# A minibinder against a flavin-nucleotide-binding protein

The surface we followed was a patch of strands, bordered by a helix and a short loop, on a flavin-nucleotide-binding protein from an unclassified Microbacterium. A 68-residue minibinder covered it with two helices. All structures and effects on binding were computed from models, and none was measured.

The target: MTRSSAGPGASGAHAFQRLSPAECWRLLADPAIGRLAVTGADGKPDVFPLNVLAHDGALYARSAEGSKLSVIAEHPETAIEIDGEGDDHRWSVVARGTAARLETDVDAATDAEIEASGVLRLASVNSGGKPYVIRLRVVTISGRRIRIRDGGASGATPRTGPIINSERARPPRPIPHHPPPKA

The starting binder: SPRALLEELFSPDVVVNMKAAGVKTLKQFIEFAKDYLSFNGVDLEDVDVSEEELQKKFDEVMEKIKKL

The binder's second helix lay against the target's P21, A22, W25 and G57, and reached the backbone of V139. Its third helix crossed the target's strands, from E77 to R137 and V139. Each trial mutated the best binder so far, which we called the working design.

## Opposite the target's R137

We began with D35S, at a third-helix aspartate that formed a salt bridge with the target's R137. Binding with D35S was predicted to worsen. Serine only grazed the target's T98 and V139, and the binder's V16 lost contact with target A22. Apparently nothing here made up for the missing charge pair.

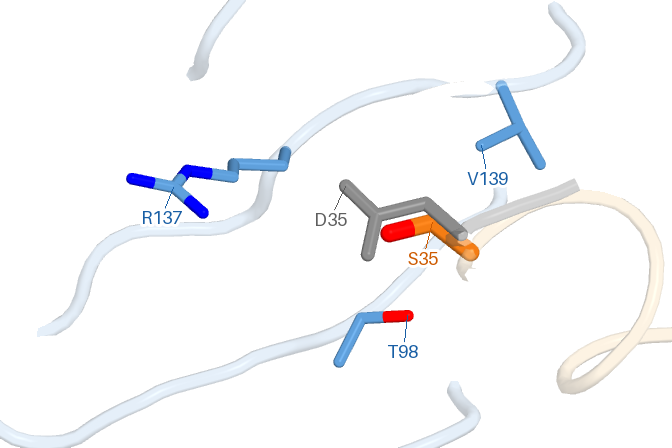
D35S near target T98, R137 and V139, with the old side chain gray, the new one orange and target residues blue. Throughout, dashed lines are the polar contacts of just the one model drawn; the text follows the consensus of the predictions, so the two can differ.

The next trial, D35F, exchanged the same salt-bridging aspartate for an aromatic ring. Predicted affinity fell far below that of the working design. The binder could not be placed reliably, perhaps because a bulky, nonpolar ring suited this partly polar spot poorly.

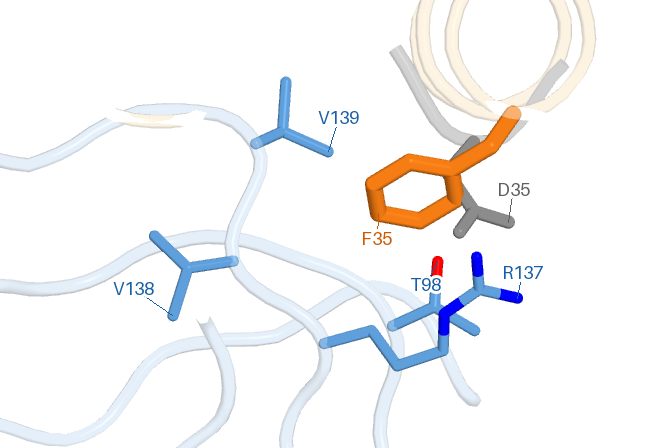
D35F with target T98, R137, V138 and V139.

D35A trimmed that partner of target R137 to a methyl group. It was computed to be unfavorable for binding. Alanine merely brushed the target's T98 and V139, and probably suffered from offering no polar contact. The starting design stayed in place.

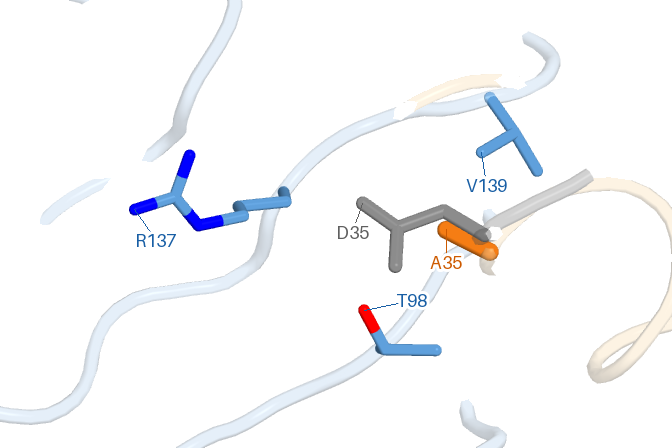
D35A beside target T98, R137 and V139.

## Across both contact helices

N17I/D35Q/F39N altered the salt bridge position and two other binder contacts. N17 had hydrogen-bonded to the target's W25 and V139 backbone, while F39 had rested against target E77, T78, R96, G97 and V139. Modelled binding worsened sharply. No dependable arrangement emerged, and although isoleucine could not supply those hydrogen bonds, no single mutation could be blamed.

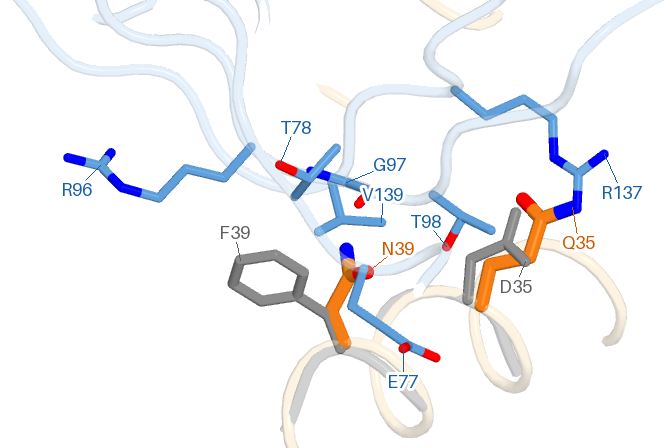
F39N and D35Q overlaid on the earlier pose, near target E77, T98, R137 and V139.

D13Y/A21H/F32V came next. The binder's D13 had leaned on target P21, its A21 had skimmed target D56 and G57, and its F32 had met target V139. This variant's expected affinity decreased greatly. Its placement was uncertain, leaving crowding at the enlarged positions and lost packing at 32 as possible causes.

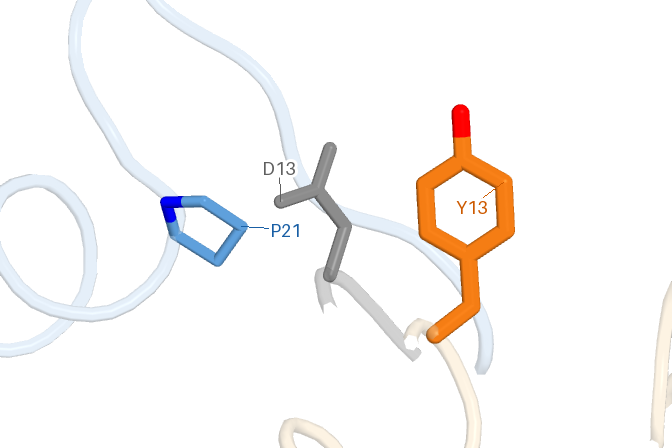
D13Y overlaid on the earlier pose, beside target P21.

P12E/F39N changed a second-helix proline with no lasting target contact, along with the ring spread across the target's strands. The pair was predicted to be favorable for binding and entered the working design. N39 kept contact with target E77, G97 and V139 and added a hydrogen bond to T98, while the binder's S38 lost its bond to target E77. An amide may have suited this polar patch, though P12E could also have contributed.

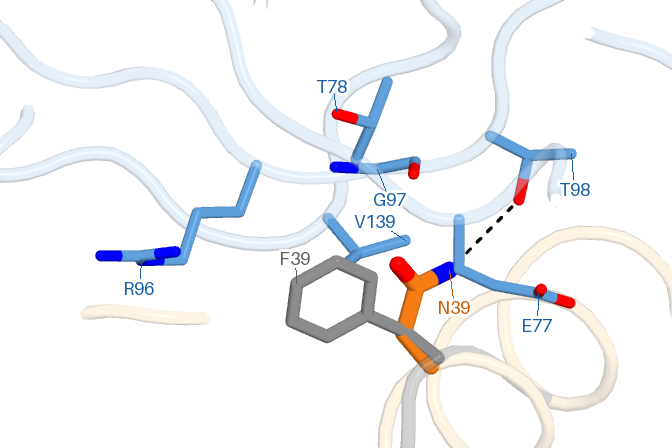
F39N among target E77, T78, R96, G97, T98 and V139.

V16A/D35E shortened the valine lying on target P21 and A22 and lengthened the aspartate, which now bonded to target T98 as well as R137. Computed binding became much worse. Without a trustworthy pose, we could only suspect lost packing or a carboxylate held too far out.

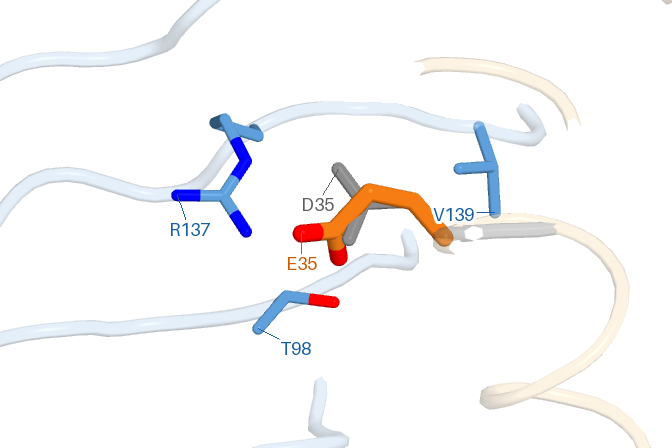
D35E overlaid on the earlier pose, with target T98, R137 and V139.

S38I/N39L replaced a serine that lightly touched target E77 and T98, and the asparagine bonded to T98. Predicted affinity dropped far below the working design's. The complex was poorly defined, possibly because two branched, greasy side chains crowded a polar surface.

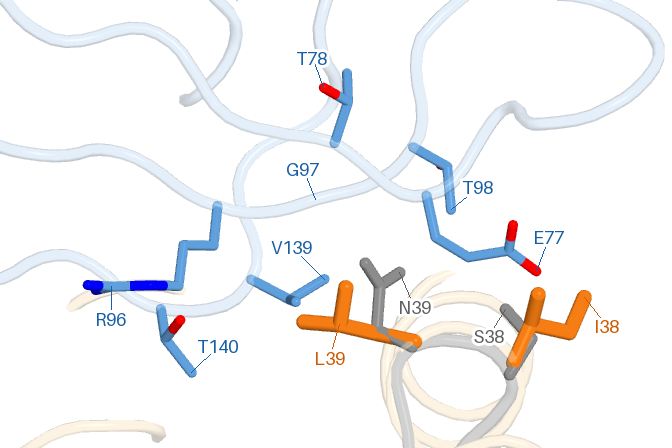
S38I and N39L facing target E77, G97, T98 and V139.

D13E/A21V enlarged two second-helix residues, the first resting on target P21 and the second just reaching target D56 and G57. The combination was modelled as strongly unfavorable. No clear pose remained to explain why, though space at either end of the helix may have been limited.

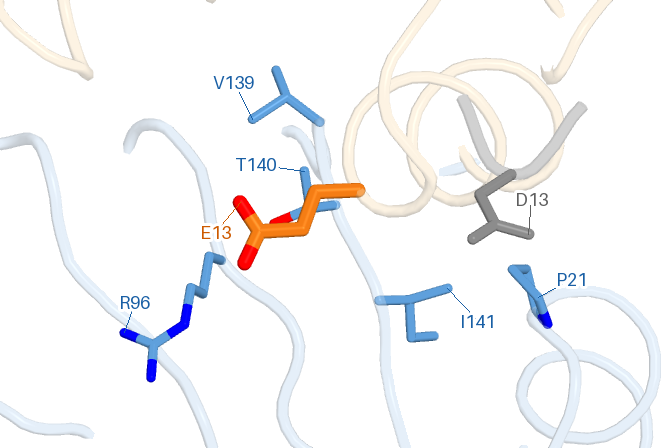
D13E overlaid on the earlier pose, near target P21, R96 and I141.

Y36I stood alone, replacing a third-helix tyrosine that lay against the target's V139 and T140. Binding was predicted to worsen greatly. The binder found no convincing position, suggesting that a shorter, branched side chain could not replace the ring's broad surface.

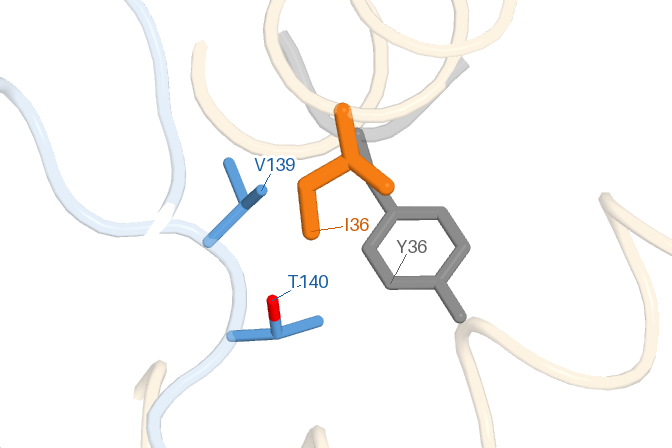
Y36I overlaid on the earlier pose, with target V139 and T140.

## Beside the target's W25

A20M extended a second-helix alanine that touched the target's W25 and shared a backbone hydrogen bond with target G57. Computed affinity increased, and the mutation was carried forward. Methionine kept both interactions, although the binder's V16 slipped off target A22. Its long, flexible side chain plausibly covered the tryptophan ring better than a methyl group could.

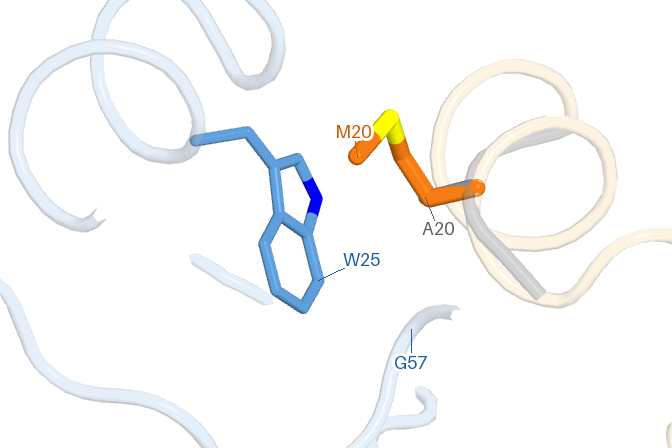
A20M with target W25 and G57.

## Around the target's E77 and T98

Q28E/S38A/L44M changed the serine grazing target E77 and T98, plus a third-helix glutamine and a loop leucine with no regular target contact. The set was predicted to be neutral for binding and was not kept. A38 settled against target E77, evidently without net benefit, and the other two stayed out of the interface.

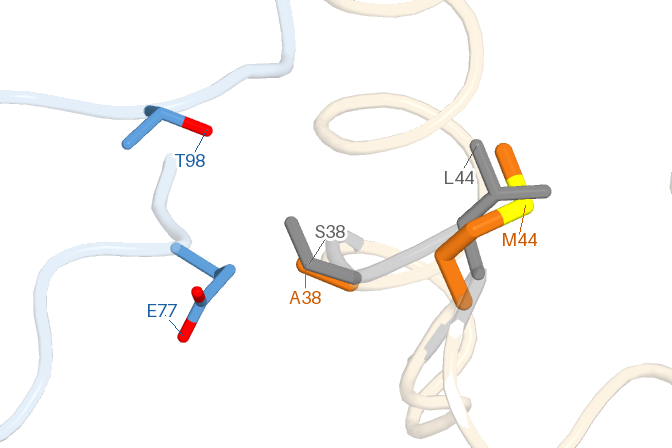
S38A and L44M, with target E77 and T98.

D13E/D35N/N39S altered the binder's contact with target P21, its salt bridge to R137 and its hydrogen bond to T98. Modelled binding deteriorated badly. No reliable structure showed why, but removing a charge while shortening residue 39 may have loosened the third helix's hold.

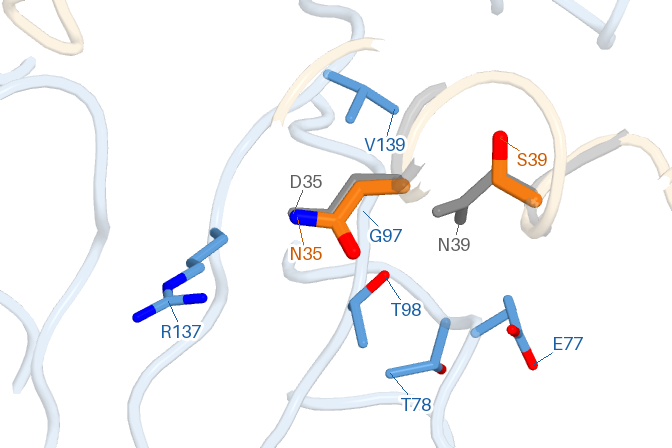
D35N and N39S near target E77, T98, R137 and V139.

Q28D/N39F/K57L restored phenylalanine in place of the asparagine bonded to target T98, and changed two binder residues outside the interface. Expected affinity decreased relative to the working design. The ring regained target T78 and R96 but gave up the hydrogen bond, and the binder's N17 stopped packing against target V139. This again suggested a preference for asparagine at 39, without isolating it.

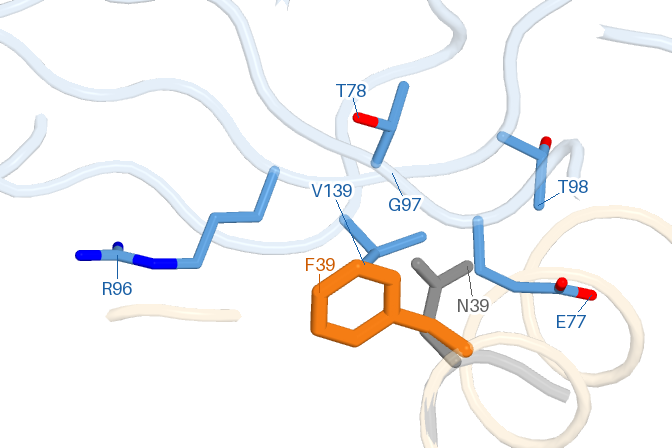
N39F among target E77, T78, R96, G97, T98 and V139.

S38A/L44M revisited the serine near target E77 and T98 and the noncontacting loop leucine, this time leaving the binder's Q28 alone. The pair was computed to be neutral, so the working design stood. Alanine again lay against target E77, and the similar result implied that Q28E had mattered little.

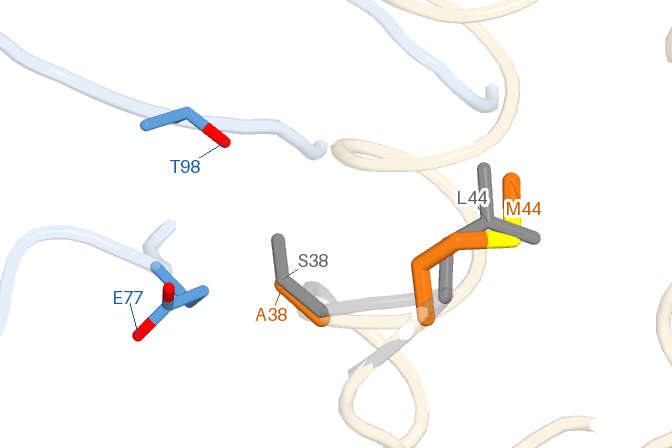
S38A and L44M, shown with target E77 and T98.

F10S/D35S/S38A combined a first-helix phenylalanine lacking steady target contact, the aspartate paired with target R137, and that same serine. Predicted binding improved, and all three mutations joined the working design. S35 hydrogen-bonded to target T98, A38 met target E77, and the binder's N39 gained a bond to the target's G97 backbone. S10 made no lasting contact.

Why might D35S have fared differently here? With N39 and A38 nearby, the helix may have sat so that serine could make a useful bond. But the background also included E12 and M20, and an indirect effect of F10S remained possible.

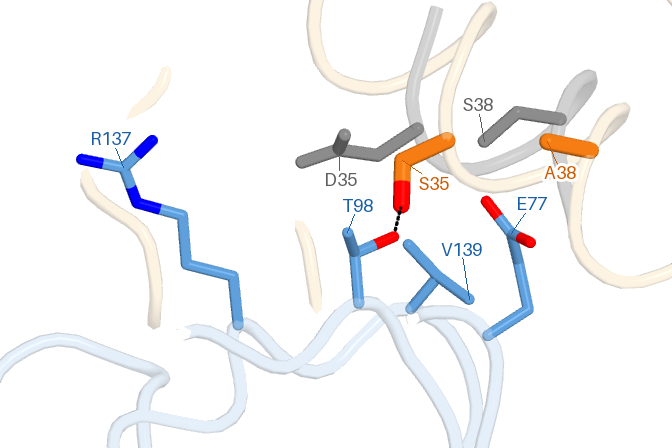
D35S and S38A with target E77, T98, R137 and V139.

## The periphery and the second helix

E7K/Q28E/K57M changed charges on the binder's first, third and fourth helices, at sites with no consistent target contact. The variant's computed affinity roughly matched the working design's, and it was set aside. The new residues also stayed clear of the target, which probably explained the indifference.

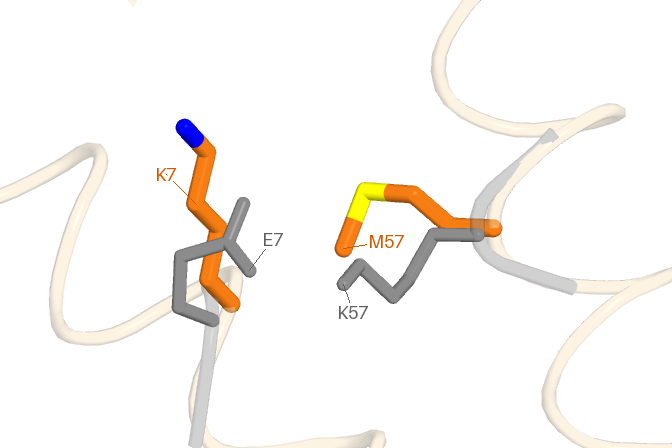
E7K and K57M on the binder, with no target residue close enough to draw.

N17Q/A21P lengthened the asparagine linking the target's W25 and V139, and replaced the alanine at the edge of target D56 and G57. The pair was predicted to be highly unfavorable. The binder's position became uncertain. Glutamine may have overshot the hydrogen-bond geometry, or proline may have distorted the helix.

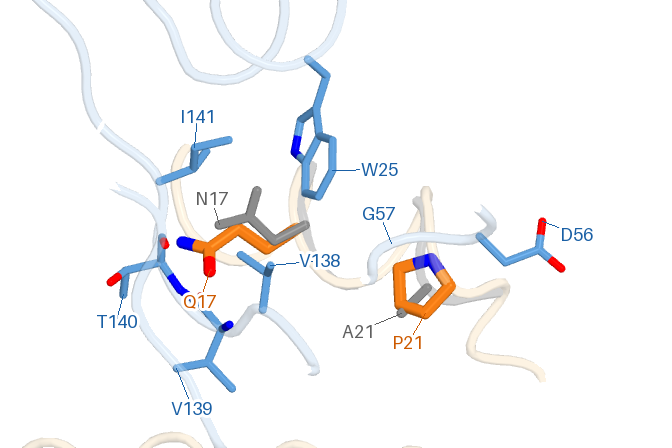
N17Q and A21P overlaid on the earlier pose, near target W25, D56, G57 and V139.

## The interface as a whole

The best design carried F10S/P12E/A20M/D35S/S38A/F39N and was predicted to bind far better than the start, with a confidently modelled interface.

Its sequence: SPRALLEELSSEDVVVNMKMAGVKTLKQFIEFAKSYLANNGVDLEDVDVSEEELQKKFDEVMEKIKKL

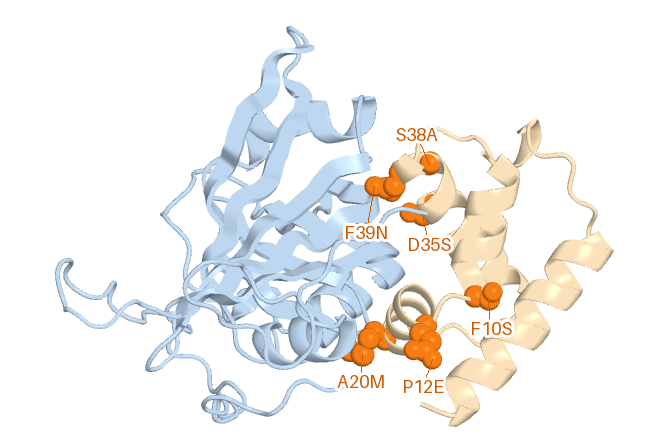
The final complex, with the target pale blue, the binder pale orange and side chains differing from the start as orange spheres.

On the binder's second helix, the predictions favored methionine at 20 against target W25, the only gain traced to a single mutation. They also favored keeping N17 bonded to target W25 and the V139 backbone, and V16 and D13 against target P21. In the final model, D13 also formed a salt bridge with target R3. Those three binder residues were only ever changed in combinations, so their individual importance remained uncertain.

On the third helix, the predictions favored aromatic F32 and Y36 over target V139, with the firmer evidence for Y36. Beside them sat a compact group: S35 bonded to target T98, A38 against target E77, and N39 bonded to the target's G97 backbone. Position 35 appeared to need a short polar side chain, aspartate in the starting design or serine in its later company.

The predictions argued against phenylalanine or alanine at 35, isoleucine at 36, larger hydrophobic residues at 38 and 39 together, and combinations that replaced the binder's D13, N17 or A21.